# Tuning a minibinder against a Marinobacter SOS cell division inhibitor

The target, an SOS cell division inhibitor from Marinobacter sp.: MSEALDALDRLMVRLEEALAREDWEQLGELNNRVGETVEPVMQALEQRQLAAADVQRRLQQLQRFCSEADARAREVREEASRALKSVNQNNSAARAYRNVSSGDAE

The starting minibinder: SDDDELIEELAEEVRREIRELRRLLRIVERGEVKADKLLAFILRMRIQKLIFDGLYFLIVAAAEDADAEEMAERYEIFLRFVRRIDRRVRELKR

The two are predicted to dock like this:
């Protein structure tokens, strides 16, 4: 039994659920926990407390999640960009993309 | 050997991804594309996948009795590049 693997499995379920809902804010918050959740798994592997196959399987799940989330986010962003272009067809895309400062620092 | 070919393919894929991430960062830094939360998330997903690719690679190398010290050194160099890019991405959200 490994508490580290269980914690990672629980986080993966939450990540997949948030992705299915396209809850980008929750995805970002959950994703901030990925590094700290994976670290104990890698430590347990180094101490030979986990089988390599078990860790490999979870890393593959994480790789697939990252690829799917990337693709899903790109699709959403591309759809928004297409809608923006239809509104700002008269001006360069650069002006449209610069019209408001980002609020992500706030 | 097949193991050596796999290692080379993974290394080349990582180098290609790092170059693409640098290109995207330059475009955003020049103001040609505004950094938004989805773009930042996309960049973080690509960075994170590179980290998991590297960890998976190390496990495979250890299981194959490959030179673990050489593999760890290559992975550390890879991680330095990835962390540098990640820092730049975090600065874009400011």

The site is a helical surface of the target, with Trp24 and Arg77 at one end, Asn31, Val34 and Cys66 in the middle, and a hydrophobic patch of Met42, Leu45 and Val55 at the other end. The binder lays its second helix along it.

All structures and binding effects here are computed from models, not measured. Each mutant is built on and compared with the template, meaning the best design so far.

## The ends and flanks of helix 2

Here's the deal with Ala40Asn/Ile59Leu: it is predicted to bind far better. Binder Leu59 keeps the isoleucine's contacts with target Leu45, Val55 and Gln56 and adds target Leu59, while binder Phe52 picks up target Val38. Position 40 has no lasting contact before or after. Fuller hydrophobic packing may help, but the two changes can't be separated. Both enter the template.

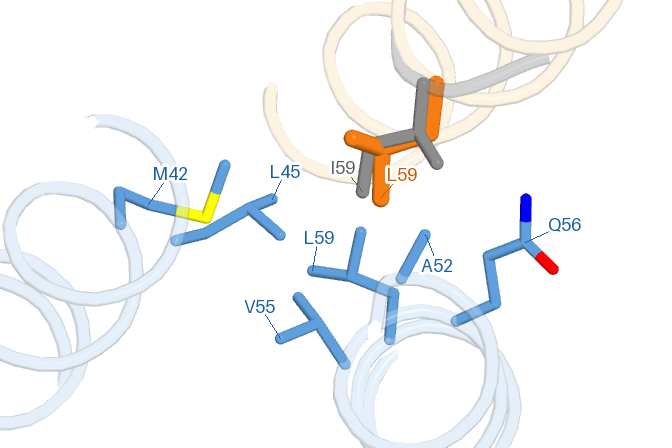
Ile59Leu near target Leu45, Val55, Gln56 and Leu59, with the old side chain gray, the new one orange and target residues blue. Throughout, dashed lines are the polar contacts of just the one model drawn; only those that persist from model to model count as bonds in the text.

Bearing Ile42Val/Arg44Met/Val60Gln, the binder is expected to bind much less strongly. In the template, Ile42 rests against target Ala73 and Arg74, Arg44 hydrogen-bonds to target Asn32, and Val60 grazes target Gln56. The mutant can't be placed reliably, so I can only infer a cost from valine's shorter reach or the loss of arginine's polar tip.

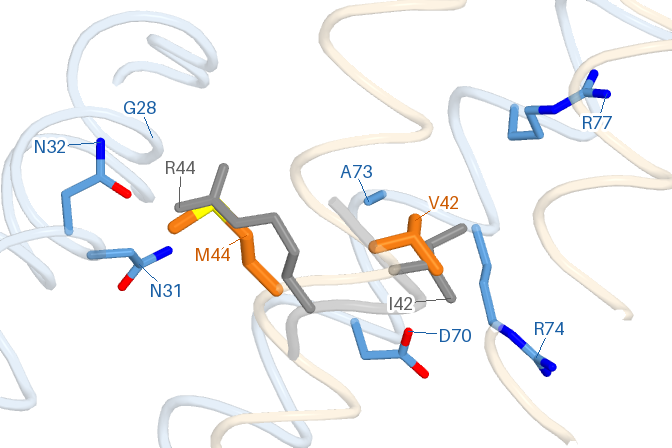
Ile42Val and Arg44Met with target Asn32, Ala73 and Arg74.

Following Phe41Thr/Arg46His/Leu59Tyr, the binder is predicted to hold on far less tightly. The changes remove a ring lying against target Trp24, Leu27, Ala69 and Ala73, give up the arginine that pairs with target Asp70, and bring a bulky side chain to the hydrophobic patch. Any of these could hurt, and no dependable bound structure emerges to say which.

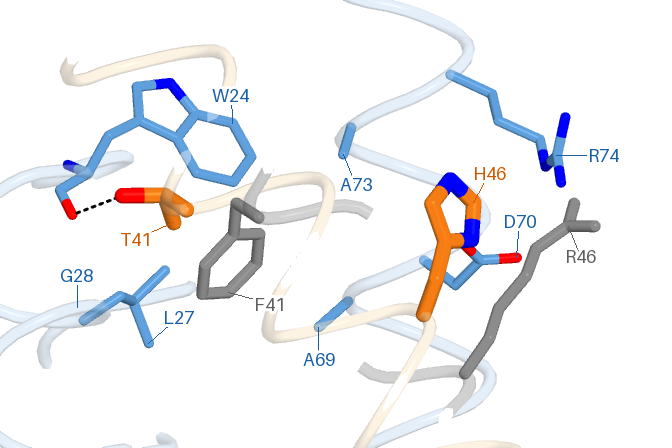
Phe41Thr and Arg46His with target Trp24, Leu27, Asp70 and Arg74.

The forecast on Arg44His/Leu59Asn: a large affinity loss. Binder His44 only brushes target Asn31, where arginine bonded to Asn32. Binder Asn59 finds the backbone of target Ala52 and still meets Gln56, but leaves target Leu45, Val55 and Leu59. A new hydrogen bond is probably poor payment for that nonpolar packing.

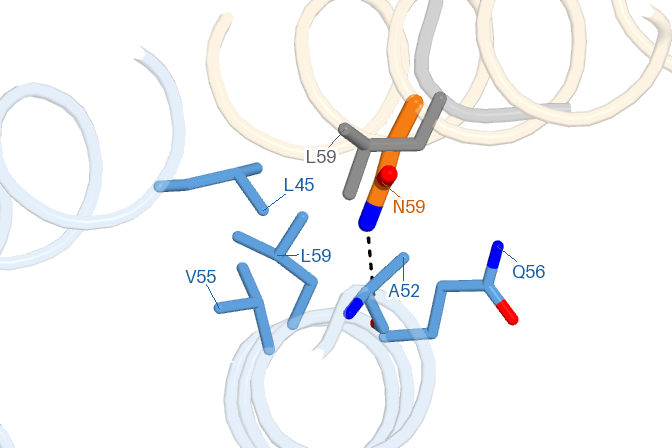
Leu59Asn with target Leu45, Ala52, Val55 and Gln56.

## The middle of the site and its surroundings

If Asp36Leu/Leu39Met/Gln48Arg is engineered in, the target is expected to find the binder a much looser partner. The template's Asp36 forms a salt bridge with target Arg77, and its Leu39 leans on the same residue. Binder Gln48 bonds to target Asn31 and sits against Val34 and Cys66. Leucine can't keep the salt bridge and arginine may crowd the middle, though the mutant's placement is too uncertain to check.

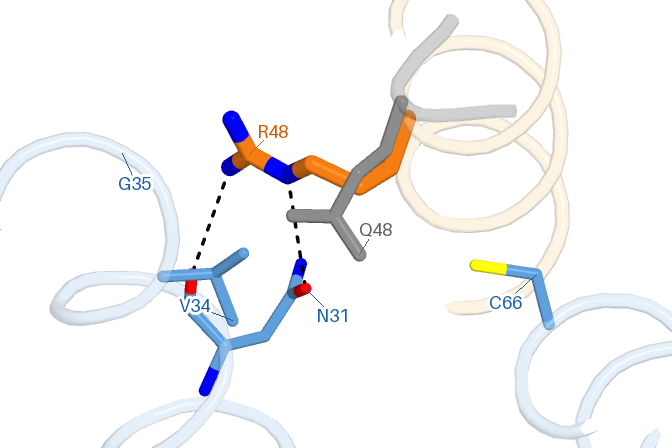
Gln48Arg with target Asn31, Val34 and Cys66.

Introducing Phe52Leu/Tyr75Phe raises the predicted affinity. Binder Phe52 touched target Val34, Val38, Leu62 and Cys66, whereas leucine touches Leu62 and Gln63. The hydrogen bonds to target Asn31 and Asn32 drop out, as does binder Leu55's contact with target Leu59. Position 75, on helix 3, engages the target in neither form. The contacts don't explain this gain, but both changes join the template.

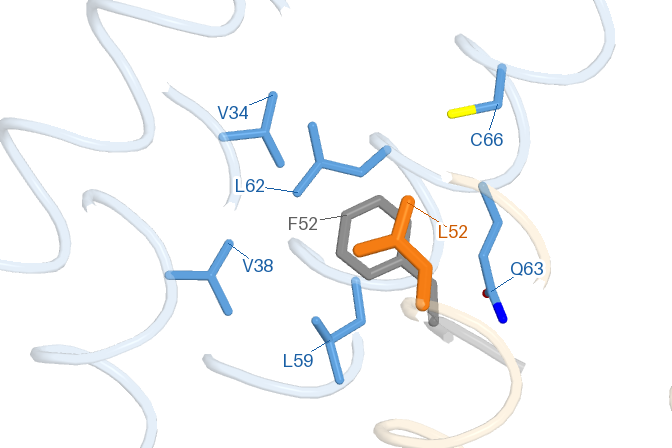
Phe52Leu with target Val34, Val38, Leu62, Gln63 and Cys66.

With Glu13Arg/Phe41Leu/Tyr56Trp, the story is much worse predicted binding. Binder Tyr56 lies along target Gln56, Leu59 and Gln60 and hydrogen-bonds to Gln60, while tryptophan keeps only Gln56. Binder Leu41 retains just target Trp24, and position 13 is off the interface. The bond from binder Arg44 to target Asn32 returns without rescuing the mutant. Losing tyrosine's hydroxyl is a plausible cost, though it isn't tested alone.

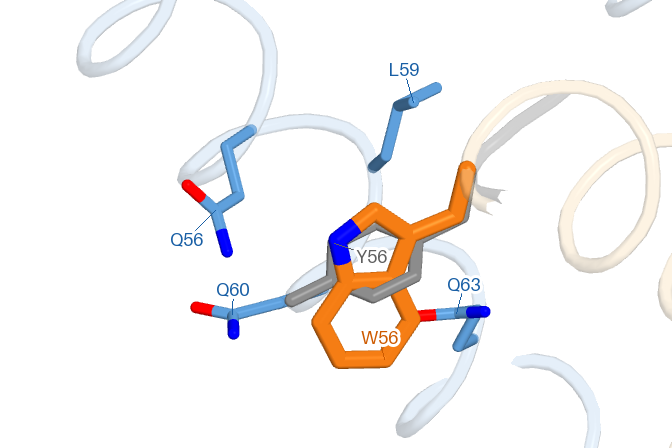
Tyr56Trp with target Gln56, Leu59 and Gln60.

## The edge at target Gly28 and Asn32

Carrying Leu6Glu/Arg44Lys, the binder is modelled as binding less strongly. In this template Arg44 hydrogen-bonds to the backbone of target Gly28, whereas lysine merely skims Asn31. Binder position 6 has no regular target contact, but replacing leucine with a charge could unsettle helix 1, so lysine need not be the cause.

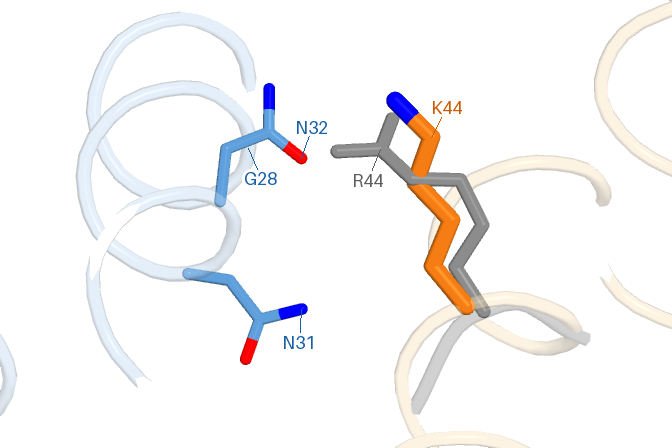
Arg44Lys with target Gly28, Asn31 and Asn32.

After Arg44Thr/Asp53Phe, expect a far weaker grip on the target. Threonine is probably too short to reach target Gly28 as arginine does, and phenylalanine can't reproduce the hydrogen bond from binder Asp53 to target Gln63. That reasoning rests on the template, since the mutant settles into no convincing complex.

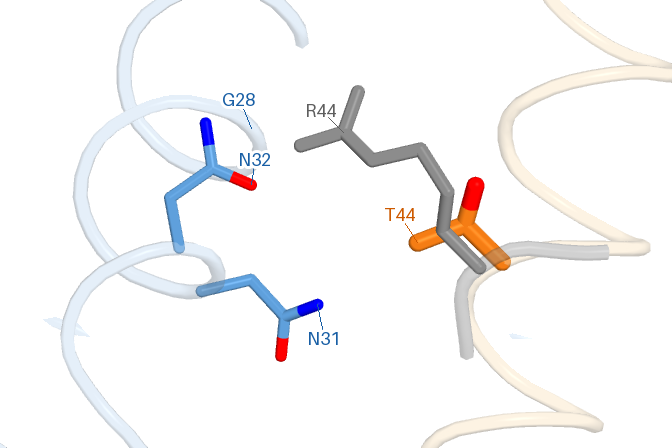
Arg44Thr with target Gly28, Asn31 and Asn32.

The call on Asp36Glu/Arg44Asn: a large predicted drop in affinity. Glutamate keeps the charge that pairs with target Arg77 but adds a carbon, while asparagine can donate hydrogen bonds but lacks arginine's reach toward target Gly28. Geometry may matter as much as chemical class here, although the new contacts can't be modelled with confidence.

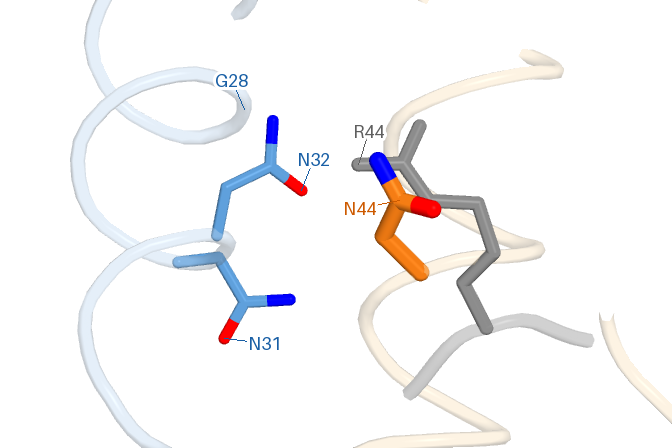
Arg44Asn with target Gly28, Asn31 and Asn32.

## Target Trp24 and the hydrophobic patch

Put Ile27Leu/Phe41Leu/Leu59Ile into the binder, and the target is predicted to find it a tighter partner. In this template binder Leu59 touches only target Leu45 and Gln56, and the restored isoleucine adds Met42 and Val55. Binder Leu41 again holds only target Trp24, binder Arg44 regains target Asn32, and binder position 27 makes no persistent contact.

Better coverage of the patch may contribute. Still, the opposite swap at 59 was also part of a gain, so either context matters or the accompanying changes do the work. All three changes go into the template.

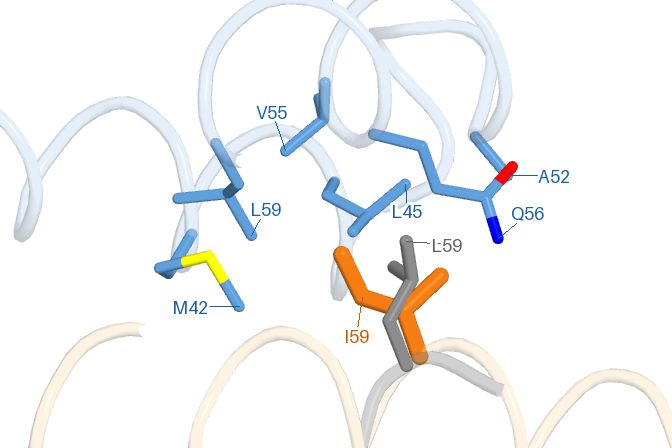
Leu59Ile with target Met42, Leu45, Val55 and Gln56.

## The polar contacts and the helices behind them

Introducing Arg44Lys/Asp86Glu leaves the computed affinity about where it is. Lysine trades arginine's hydrogen bonds with target Gly28 and Asn32 for a glancing touch on Asn31, and binder position 86 stays out of the interface. Those bonds therefore look dispensable when a long, positive side chain remains, unless Glu86 compensates. The template is unchanged.

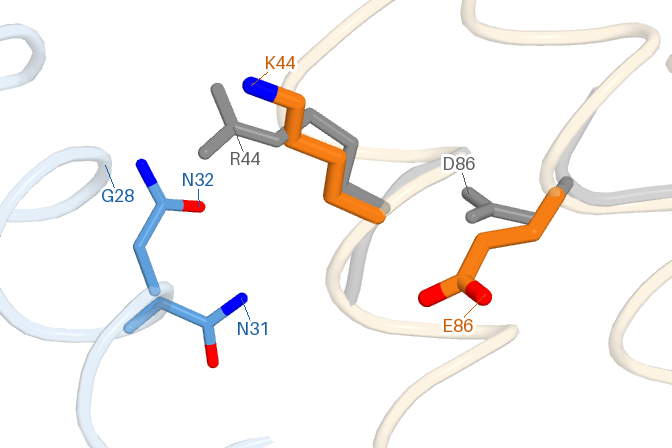
Arg44Lys and Asp86Glu, shown with target Gly28, Asn31 and Asn32.

Here's how Tyr56Trp/Phe81Lys comes out: it is predicted to bind worse. Tryptophan stays against target Gln56 and Gln60 but loses target Leu59 and the Gln60 hydrogen bond. The salt bridge from binder Arg46 to target Asp70 also goes. Position 81 has no stable target contact, so any effect there presumably runs through helix 3.

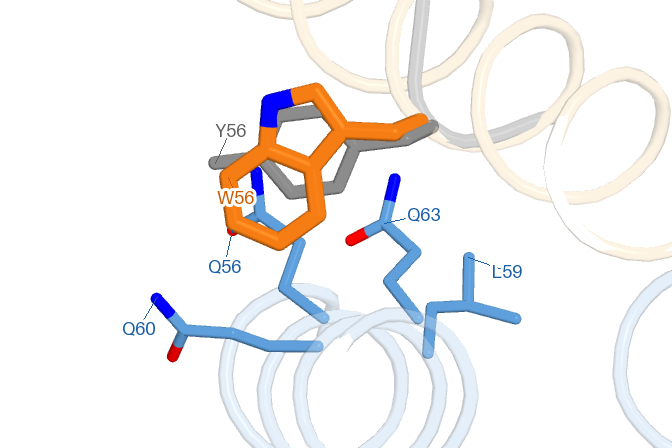
Tyr56Trp beside target Gln56, Leu59 and Gln60.

With Ile7Val/Phe78Leu on board, the binder is expected to bind much less strongly. Neither position, on helices 1 and 3, holds the target before or after, so the contacts offer no explanation. Both side chains shrink, which might loosen the packing that supports helix 2.

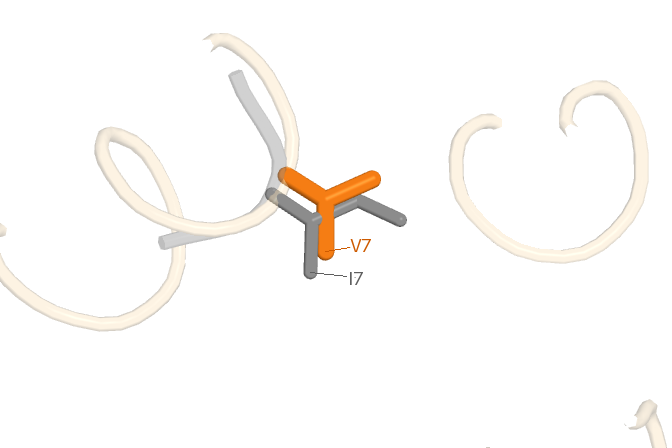
Ile7Val, with no target residue near enough to draw.

Following Leu39Val/Gln48Asp, modelled binding is far looser. Valine shortens the side chain resting on target Arg77, and aspartate puts a charge where neutral glutamine meets target Val34 and Cys66. Burying a carboxylate there would probably be costly, but there is no trustworthy structure of this complex to confirm it.

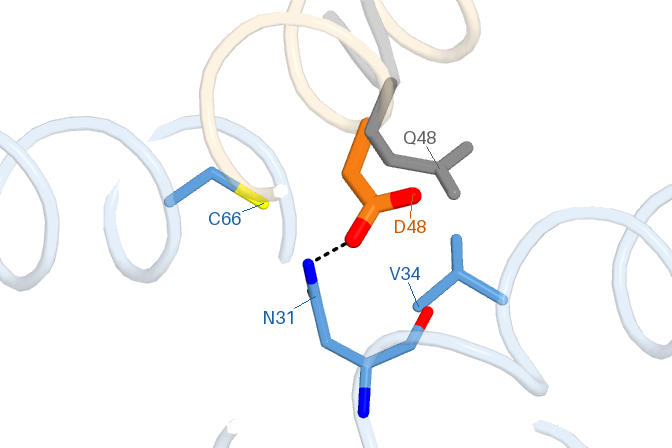
Gln48Asp with target Asn31, Val34 and Cys66.

The prediction for Tyr56Trp/Phe78Leu: a large affinity loss. Of tyrosine's partners, tryptophan keeps only target Gln56, and binder Lys49 comes away from target Cys66. Binder Leu78 again sits off the interface. Both changes have appeared in other weakened mutants, so either could be responsible.

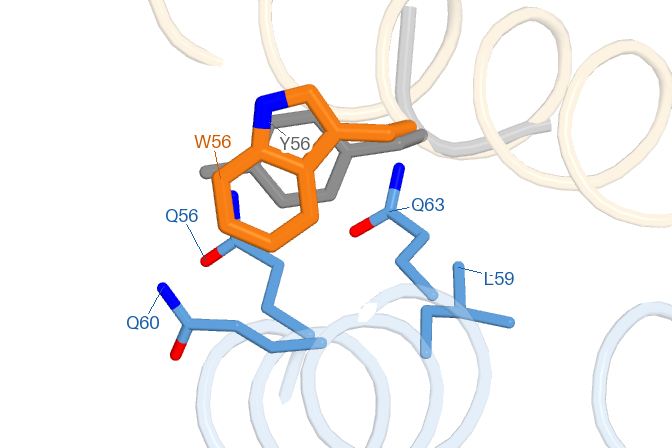
Tyr56Trp with target Gln56, Leu59, Gln60 and Gln63.

If Ile42Leu/Tyr56Trp goes in, the target is expected to find a much looser partner. Binder position 42 keeps target Arg74 but shifts from Ala73 to Asp70, a less natural neighbor for a hydrocarbon. Tryptophan again lacks target Leu59 and the Gln60 hydrogen bond. Binder Arg44 also loses its bond to target Gly28, and binder Met45 moves from target Ala69 to Phe65, suggesting that the helix sits differently.

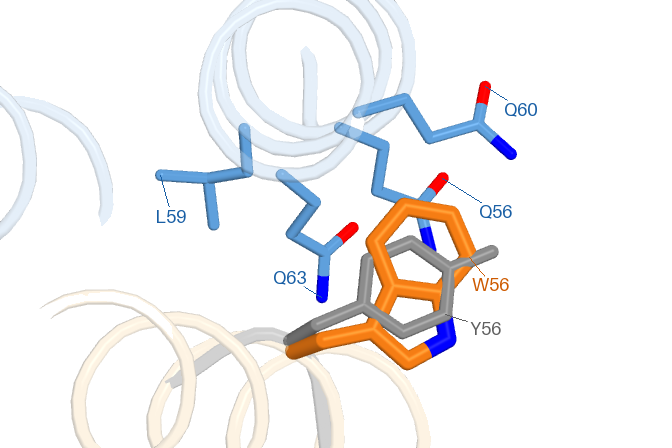
Tyr56Trp alongside target Gln56, Leu59 and Gln60.

Introducing Glu20Arg/Arg44Lys/Tyr56Trp lowers the predicted affinity. Binder position 20 has no consistent contact, lysine gives up target Gly28 and Asn32, and tryptophan retains only target Gln56. Since Lys44 was tolerated on this same template, Trp56 is the likelier culprit, though Arg20 can't be excluded.

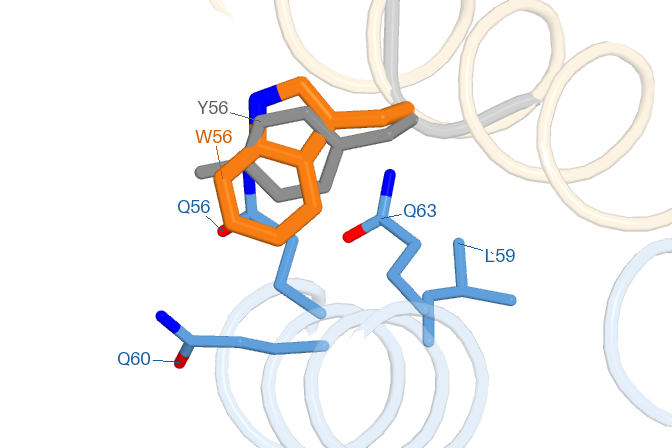
Tyr56Trp near target Gln56, Leu59 and Gln60.

The deal with Lys49Tyr/Leu52Met is that computed binding gets far worse. The template's Lys49 lies against target Gln63 and Cys66, and its Leu52 against target Leu62 and Gln63. A rigid ring and a longer chain one turn apart may fit this stretch poorly, but the mutant yields no credible binding arrangement to inspect.

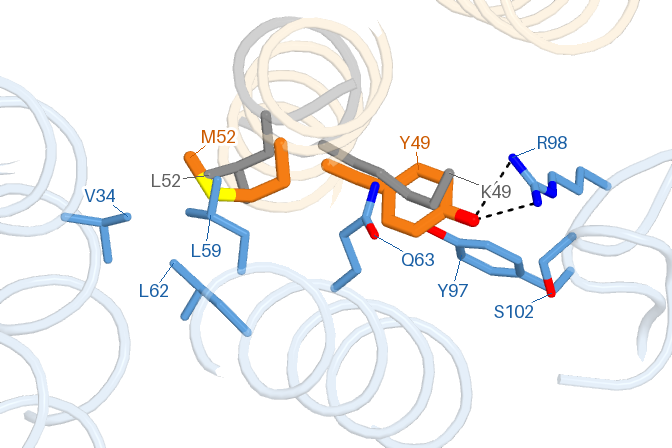
Leu52Met and Lys49Tyr with target Val34, Leu59, Leu62 and Gln63.

## The whole interface

The best design overall is the template that emerged from Ile27Leu/Phe41Leu/Leu59Ile: SDDDELIEELAEEVRREIRELRRLLRLVERGEVKADKLLNLILRMRIQKLILDGLYFLIVAAAEDADAEEMAERFEIFLRFVRRIDRRVRELKR

It differs from the start by Ile27Leu/Ala40Asn/Phe41Leu/Phe52Leu/Tyr75Phe, with position 59 back at isoleucine. Its interface is modelled with confidence, and it is predicted to bind far better than the starting design.

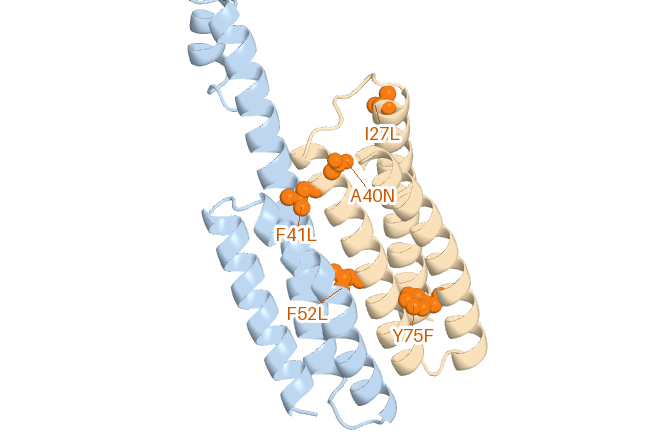
The final complex, with the target pale blue, the binder pale orange and side chains that differ from the start as orange spheres.

The predictions favor a helix with medium-sized aliphatic side chains along its binding face. That means binder Leu38 and Leu41 on target Trp24, Ile42 on target Ala73 and Arg74, Met45 on target Asn31 and Ala69, Leu52 on target Leu62, and Leu55 on target Met42. Isoleucine or leucine at binder position 59 covers the hydrophobic patch.

Around these, they favor keeping the polar pairings: binder Asp36 with target Arg77, Arg46 with target Asp70, Asp53 with target Gln63, and Tyr56 with target Gln60. Binder position 44 appears to suit a long, positive side chain, and position 48 a neutral glutamine, with Lys49 beside it.

They disfavor mutants with tryptophan at 56, a charge at 48, asparagine or tyrosine at 59, or shorter, uncharged residues at 44. Mutants that shrink or charge the hydrophobic residues at 6, 7, 78 and 81 also fare poorly, even though those positions don't hold the target. Every mutant combines several changes, so each of these single-position preferences is an inference.